# Designing an antibody Fv against a RelE/ParE family toxin

The target was a bacterial type II toxin-antitoxin system toxin of the RelE/ParE family.

Target sequence: MHKYTVRIADSVVKKLSKLPTDVENKIVISIESLIHNPRPHGCKKLKARDGYRVRVGDYRIIYQIIDNILTVLVLDIGHRKDIYQ

Starting Fv, numbered sequentially along each chain: VH: EVQLQESGPSLVKPSQTLSLTCSVTGDSITINAWSWIRKFPGNKLEYMGYIDYDGDTDYHPSLKSRISITRDTSKNQYYLQLNSVTTEDTATYYCASLNKGVWGAGTTVTVSS VL: DIVLTQSPATLSVTPGDSVSLSCRASQSIQKYLHWYQQKSHESPRLLIKYASERASGIPSRFSGSGSGTDFTLSINSVETEDFGMYFCQQASLDDVTFGGGTKLEIK

The predicted pose of the binder on its target:
């Protein structure tokens, strides 16, 4: 429908560079898909802060959607073991 | 603008199910995530779980075997069920939208014979 | 789980005093800490979100600071309506935990 601009926090870029190449690639593909659909099937609204998360394997991508300027802000990635549960 | 109000019994017997209702006004429950929190005697707060805008739930692991959160979008209400209660479940129960920082006034539930 | 430790447990002051309340996280939560006030028989009231951003309608005498693991709520010139409980709450990633609270009471 609309195309969003995706901006990735410097800390996320750094975390991505430390991952195995195949994991990094899957996460990058998932982030790129937000350009066309910032609310994909399986995304969830965060419990106690503004934003959304999607899962890619054992990782979660934390992002915000700013619809009025068609922008997605990728704020963090984390391994499921690093998030409680 | 957004307001939440808990309702339900103030006294529940051990081994029974605690059932509470949260009535939401000023916003549709289908556009946000909605939580249950409880405060024990001594002011300790415990996050219990939530129901998301699409009806999916997520529960704190310590309660996962006993808790159920459901909703009725036509009434703009969501519900807490906590099975097999003990005196340790005596608390003030709150419904809340934590990402908006809005809480209900709370309802005190005593679990006693 | 991320543990939030609030100190002191109780703070006794006279109206007009300035005070600081502490919240320490067991691991970095970046800026994702919120502060609530709760008076007797009232709902919790959001004061500060994201460590330092005052919520709508909150008087300027309330301010928050910190990041990472150490956070402070400051109240300049405490007023009589400010007495009550204060809780910190973390929202790092997709997680929620609460501090044990600080009771602000009149001396």
């Amino acid at each position: 429908m609309h195309k969003y601009t995706v901006r990735i926090a410097d800390s996320v870029v750094k975390k991505l560079s430390k991952l195995p190449t195949d994991v990094e690639n899957k996460i990058v593909i998932s982030i790129e898909s937000l350009i066309h659909n910032p609310r994909p099937h399986g995304c969830k609204k965060l419990k106690a802060r503004d934003g959304y998360r999607v899962r890619v394997g054992d990782y979660r991508i934390i992002y915000q959607i700013i619809d009025n300027i068609l922008t997605v802000l990728v704020l963090d990635i984390g391994h499921r073991k690093d998030i409680y549960q | 603008e957004v307001q939440l109000q808990e309702s339900g019994p103030s006294l529940v017997k051990p081994s029974q199910t605690l059932s509470l209702t949260c009535s939401v006004t000023g916003d549709s429950i289908t556009i946000n995530a909605w939580s249950w929190i409880r405060k024990f005697p001594g002011n300790k707060l415990e996050y219990m779980g939530y129901i998301d805008y699409d009806g999916d739930t997520d529960y704190h692991p310590s309660l996962k075997s006993r808790i159920s959160i459901t909703r009725d979008t036509s009434k703009n209400q969501y519900y807490l069920q906590l099975n097999s209660v003990t005196t340790e479940d005596t608390a003030t129960y709150y419904c809340a939208s934590l990402n908006k920082g809005v809480w209900g006034a709370g309802t005190t539930v005593t679990v006693s014979s | 789980d991320i543990v939030l430790t609030q100190s002191p447990a109780t703070l006794s002051v006279t109206p007009g005093d300035s005070v600081s309340l502490s919240c320490r996280a067991s691991q970095s939560i970046q800026k994702y800490l919120h502060w609530y006030q709760q008076k007797s028989h009232e709902s919790p009231r959001l004061l500060i979100k994201y460590a330092s951003e005052r919520a709508s309608g909150i008087p300027s005498r309330f301010s928050g600071s910190g990041s990472g693991t150490d956070f402070t709520l400051s109240i300049n010139s405490v007023e009589t309506e400010d007495f009550g409980m204060y809780f910190c709450q973390q929202a790092s990633l997709d997680d929620v935990t609460f501090g044990g609270g600080t009771k602000l009471e009149i001396k």

All structures and binding effects here were predicted from computer models, not measured.

## Step 1: heavy-chain D52F and light-chain Y32R

Heavy-chain Asp52 (CDR-H2) hydrogen-bonded to the backbone of target Lys45, while light-chain Tyr32 (CDR-L1) lay against target Arg49 and hydrogen-bonded to it. With both replaced, the modelled interface deteriorated sharply, and no reliable complex emerged. Phenylalanine cannot make that hydrogen bond, and arginine might repel Arg49, so either substitution could have been responsible.

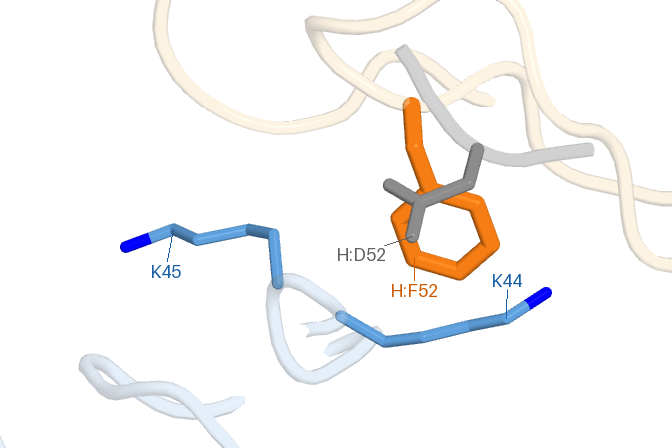
Heavy-chain D52F near target Lys44 and Lys45, with the old side chain gray, the new one orange and target residues blue. Here and below, any dashes link polar atoms that lie close in one sampled model; a bond that most other predictions lack is treated as absent in the text.

## Step 2: light-chain Q30K

Light-chain Gln30 (CDR-L1) hydrogen-bonded to target Asp76. Lysine left predicted binding about the same, and the incumbent, the best design so far, stayed. It formed a salt bridge with Asp76 but approached target Lys15, so attraction and repulsion may have cancelled.

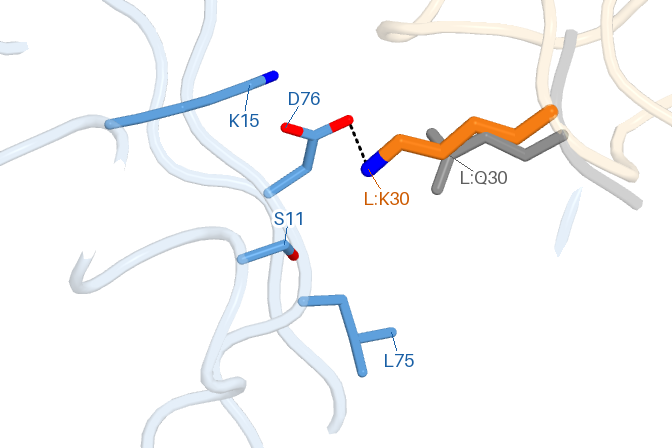
Light-chain Q30K with target Lys15 and Asp76.

## Step 3: heavy-chain Y59I and light-chain L93F

Heavy-chain Tyr59 (CDR-H2) had no consistent target contact, and light-chain Leu93 (CDR-L3) rested against target Asp76. The modelled interface improved, and both substitutions were carried forward. Ile59 still made no stable contact, whereas Phe93 spread across target Arg60, Ile62, Asp76, Ile77 and Gly78. The broad ring probably covered these strands better, although the pair was not tested separately.

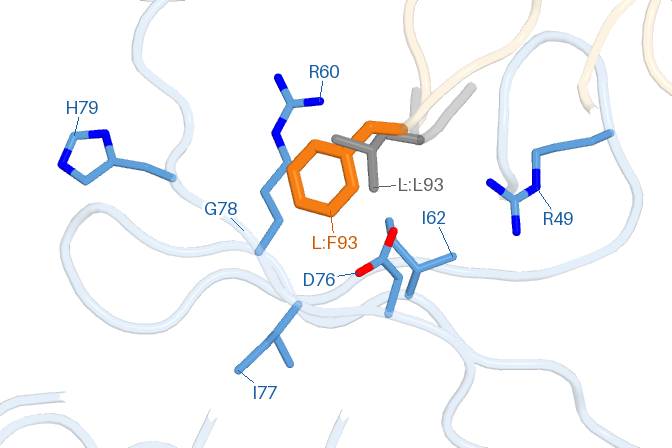
Light-chain L93F with target Arg60, Ile62, Asp76, Ile77 and Gly78.

## Step 4: heavy-chain N99D and light-chain D94H

Heavy-chain Asn99 (CDR-H3) hydrogen-bonded to the backbone of target Leu46 and Lys47 and touched Ala48 and Arg49. Light-chain Asp94 (CDR-L3) salt-bridged target Lys47 and Arg53 and also bonded to the Lys47 backbone. Predicted binding became much weaker, and the pair was dropped. Asp99 gained a salt bridge with target Lys45 but lost its backbone bonds, while His94 only grazed target Lys47 and Arg80. One new charge pair apparently could not replace this network.

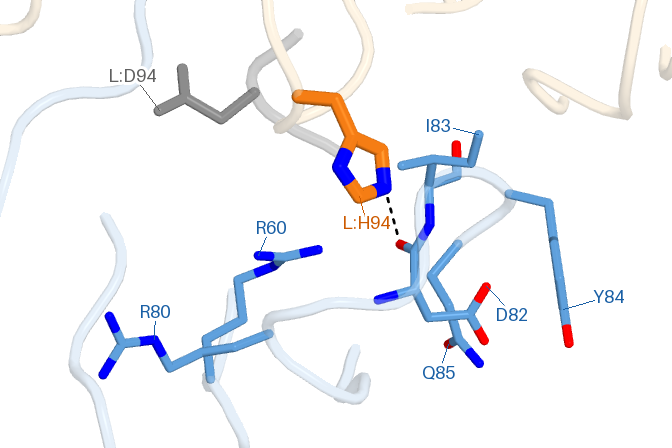
Light-chain D94H with target Arg60, Arg80 and Asp82 to Gln85, the old binder overlaid on the new pose.

## Step 5: light-chain Y50P

Light-chain Tyr50 (CDR-L2) lay against target Arg49 and hydrogen-bonded to the backbone of target Asp50. Proline was predicted to diminish binding and was not kept. It made no lasting target contact, presumably because it lacked tyrosine's reach and hydroxyl.

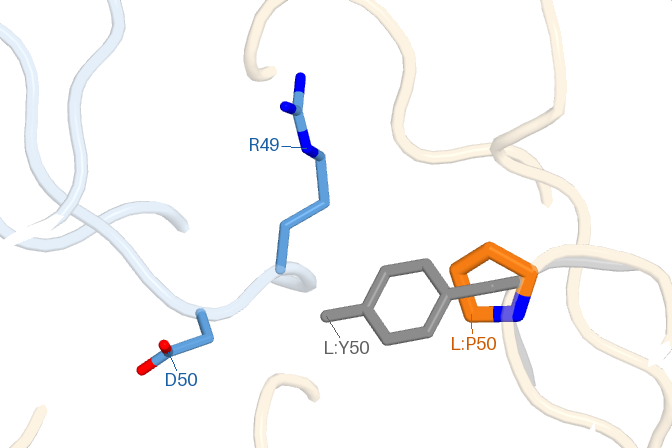
Light-chain Y50P with target Arg49 and Asp50.

## Step 6: heavy-chain D52Y and light-chain Y32F

Heavy-chain Asp52 touched target Lys44 and bonded to the Lys45 backbone; light-chain Tyr32 bonded to target Arg49. The modelled interaction got far weaker, so the incumbent stood. Phe32 still touched Arg49 but had no hydroxyl to bond with it. Tyr52 reached target Lys44, Lys47 and Arg53 but lost the Lys45 bond, and light-chain Asp94 lost its Lys47 salt bridge. Added bulk, the missing hydroxyl or both may have been costly.

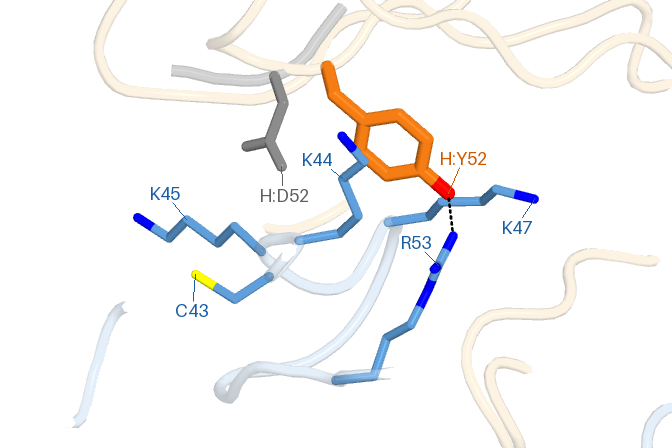
Heavy-chain D52Y with target Lys44, Lys45, Lys47 and Arg53.

## Step 7: heavy-chain D58Y and N99Y

Heavy-chain Asp58 (CDR-H2) salt-bridged target Lys47 and Arg53, and heavy-chain Asn99 held the backbone of target Leu46 and Lys47. The two tyrosines were predicted to diminish binding greatly and were discarded. Tyr58 merely brushed target Gln85, while Tyr99 kept the Lys47 bond but lost Leu46 and Ala48. Large rings seemed poor replacements for compact polar groups here.

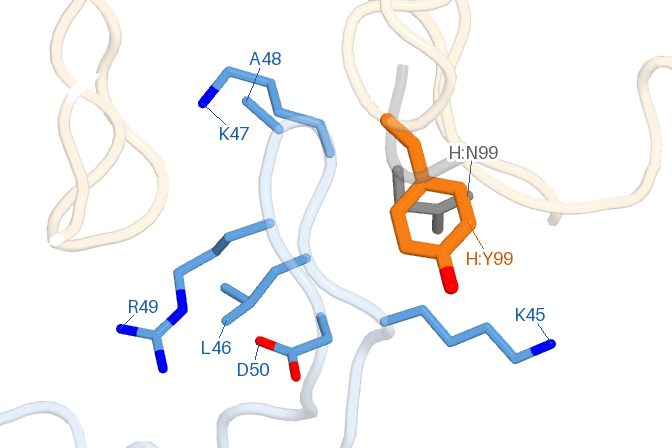
Heavy-chain N99Y with target Lys45 to Asp50.

## Step 8: heavy-chain Y53N

Heavy-chain Tyr53 (CDR-H2) leaned against target Lys45. With asparagine, predicted binding was stronger, and this design became the incumbent. Asn53 hydrogen-bonded to the backbone of target Cys43 and Lys45, and heavy-chain Asp52 gained a salt bridge with target Lys44. Other bonds to Lys45 and Lys47 disappeared, but the short amide probably fitted the target loop well enough to outweigh them.

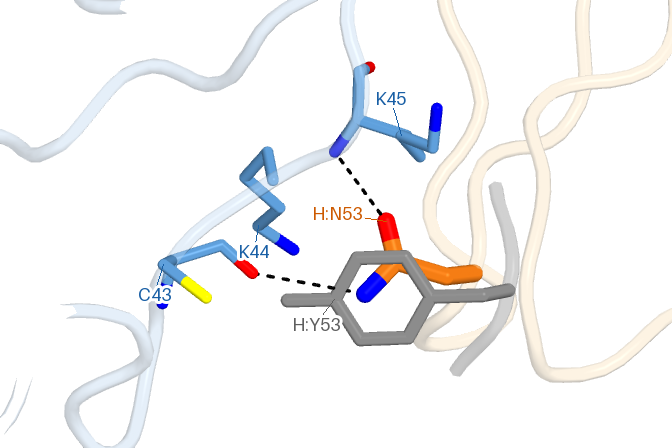
Heavy-chain Y53N with target Cys43, Lys44 and Lys45, the old binder overlaid on the new pose.

## Step 9: heavy-chain Y50P and light-chain S92F

Heavy-chain Tyr50 (CDR-H2) touched target Lys47 and hydrogen-bonded to target Arg53; light-chain Ser92 (CDR-L3) only skimmed target Arg49. Together the substitutions were predicted to boost binding, and both were retained. Pro50 still touched Lys47, now joined by heavy-chain Ala33. Phe92 met target Ile83, and light-chain Asp95 reached target Tyr84. This packing may have outweighed the lost Arg53 bond and the lost salt bridge from heavy-chain Asp58 to Lys47, though neither substitution could be credited alone.

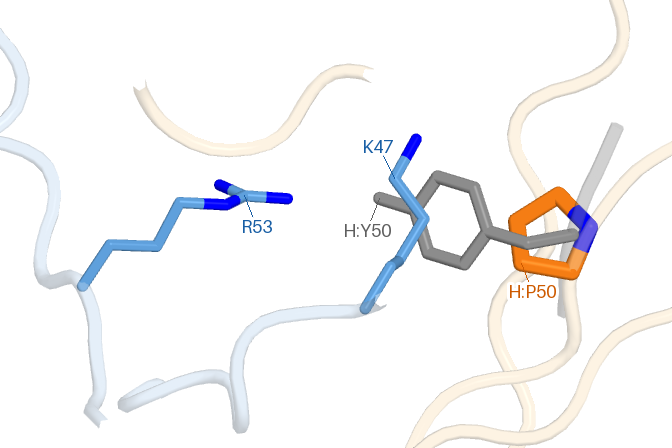
Heavy-chain Y50P with target Lys47 and Arg53.

## Step 10: heavy-chain N32G and light-chain Y50W

Heavy-chain Asn32 (CDR-H1) had marginal contact with target Lys45, and light-chain Tyr50 engaged target Arg49 and Asp50. The modelled interface deteriorated severely, leaving the incumbent in place. No trustworthy pose was found, so contacts could not explain the result. Glycine might have loosened its loop, or tryptophan might have fitted poorly.

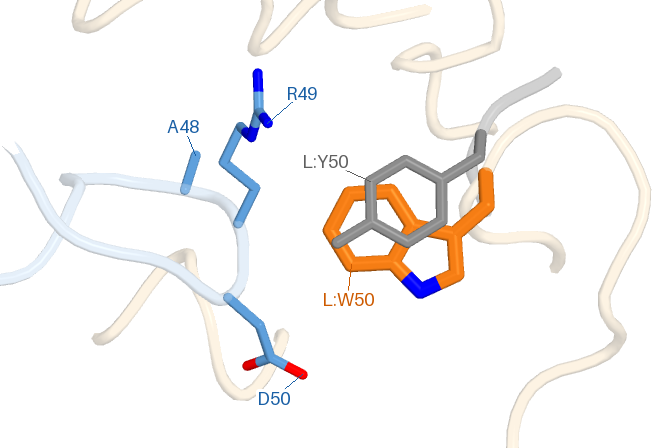
Light-chain Y50W with target Ala48, Arg49 and Asp50.

## Step 11: heavy-chain A33Q and light-chain F93D

Heavy-chain Ala33 (CDR-H1) touched target Lys47, and light-chain Phe93 covered target Ile62, Asp76, Ile77, Gly78 and Ile83. Predicted binding was far weaker, and neither substitution was kept. Gln33 added contacts with target Lys45 and Leu46, but Asp93 exchanged the whole patch for a salt bridge with target Lys81. Losing the ring's nonpolar packing was the likelier cause.

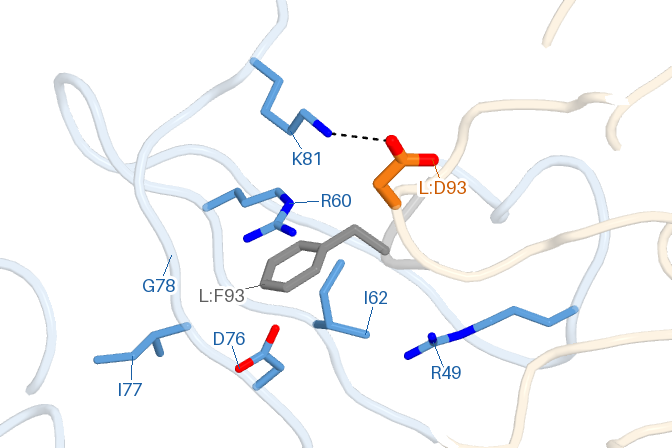
Light-chain F93D with target Ile62, Asp76, Ile77, Gly78 and Lys81.

## Step 12: heavy-chain D52S and light-chain D95S

Heavy-chain Asp52 salt-bridged target Lys44, and light-chain Asp95 (CDR-L3) rested on target Tyr84. The modelled interaction was essentially unchanged, and the incumbent remained. Ser52 and Ser95 made only faint contact, with target Lys44 and Lys47 respectively. Heavy-chain Asn53 and Asp56 gained packing against Lys44, perhaps compensating.

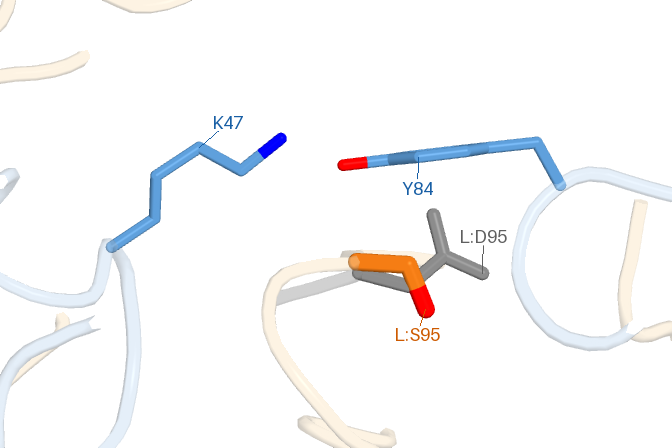
Light-chain D95S with target Lys47 and Tyr84.

## Step 13: heavy-chain D56N and light-chain Y32R

Heavy-chain Asp56 (CDR-H2) salt-bridged target Lys44, and light-chain Tyr32 held target Arg49. The modelled interaction got much weaker, and the pair was set aside. As in step 1, which shared Y32R, the complex could not be placed reliably. That cast suspicion on arginine beside Arg49, although removing the Asp56 charge may also have contributed.

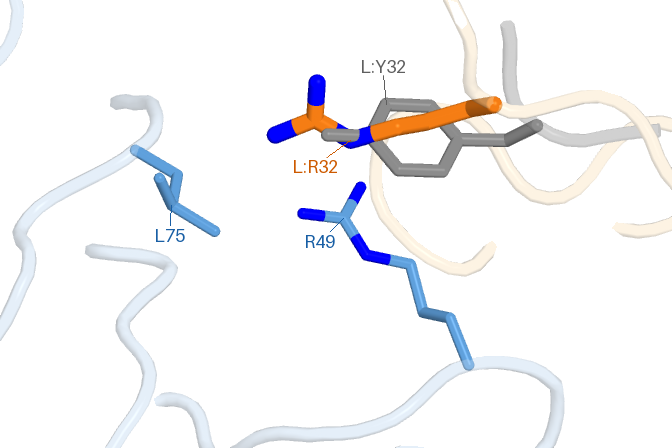
Light-chain Y32R with target Arg49 and Leu75.

## Step 14: heavy-chain L98K and light-chain Y50F

Heavy-chain Leu98 (CDR-H3) sat against target Ala48, and light-chain Tyr50 engaged target Arg49 and the Asp50 backbone. Predicted binding weakened drastically, with no dependable pose, so the incumbent stayed. Lysine brought positive charge toward an already basic loop, and phenylalanine removed a hydrogen-bonding hydroxyl; either could have mattered.

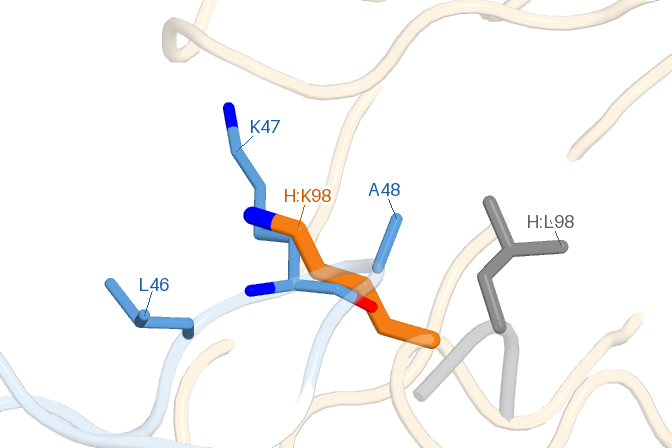
Heavy-chain L98K with target Leu46, Lys47 and Ala48, the variant overlaid on the earlier pose.

## Step 15: light-chain F93H

Light-chain Phe93 covered the patch around target Ile62 and Ile77 and bonded through its backbone to target Arg49. With histidine, the modelled interface deteriorated markedly, and phenylalanine was retained. His93 touched only target Ile83, hydrogen-bonding to its backbone, and binder contacts with target Leu46, Ala48 and Arg49 thinned. This lone substitution suggested that the site needed a nonpolar ring, not just an aromatic one.

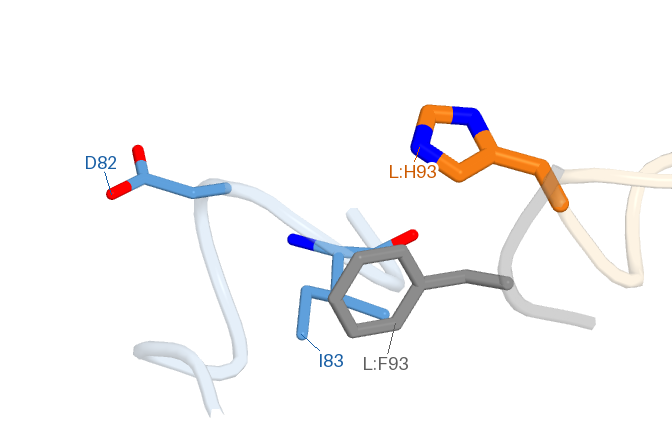
Light-chain F93H with target Asp82 and Ile83, the old binder overlaid on the new pose.

## The overall best design

The best design came from step 9 and carried heavy-chain Y50P, Y53N and Y59I with light-chain S92F and L93F. Its interface was confidently modelled, and its predicted binding was far stronger than that of the starting Fv.

Final sequence: VH: EVQLQESGPSLVKPSQTLSLTCSVTGDSITINAWSWIRKFPGNKLEYMGPIDNDGDTDIHPSLKSRISITRDTSKNQYYLQLNSVTTEDTATYYCASLNKGVWGAGTTVTVSS VL: DIVLTQSPATLSVTPGDSVSLSCRASQSIQKYLHWYQQKSHESPRLLIKYASERASGIPSRFSGSGSGTDFTLSINSVETEDFGMYFCQQAFFDDVTFGGGTKLEIK

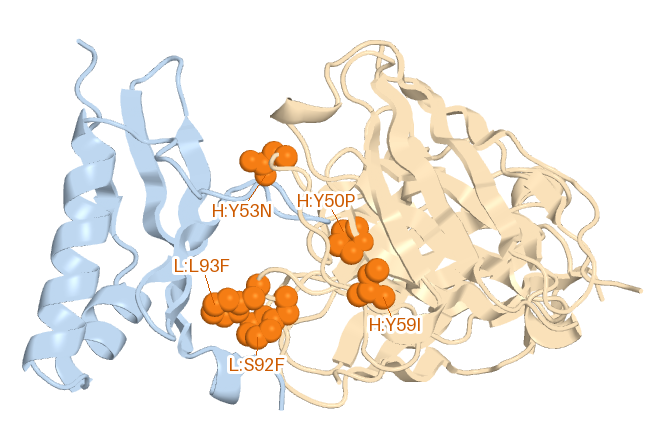
The final complex, with the target pale blue, the binder pale orange and side chains that differ from the start as orange spheres.

## What this target wants from a binder

The predictions favored gripping the target's basic Lys44 to Arg49 loop with compact polar side chains. Heavy-chain Asn53 and Asn99 bonded to the backbone in and beside this loop, light-chain Asp94 held Lys47 and Arg53, and CDR-H2 aspartates met Lys44, although heavy-chain Asp52 appeared replaceable by serine. Tyrosines at light-chain 32 and 50 supplied packing and hydrogen bonds around target Arg49, with heavy-chain Leu98 against target Ala48.

They also favored nonpolar rings in CDR-L3: light-chain Phe93 over target Ile62, Ile77 and Gly78, and, less certainly, Phe92 against target Ile83.

They disfavored polar residues at light-chain 93 and proline at light-chain 50. On evidence from paired substitutions only, they also argued against positive charge near target Ala48 and Arg49, removing either tyrosine's hydroxyl, and bulky rings at heavy-chain 52, 58 or 99.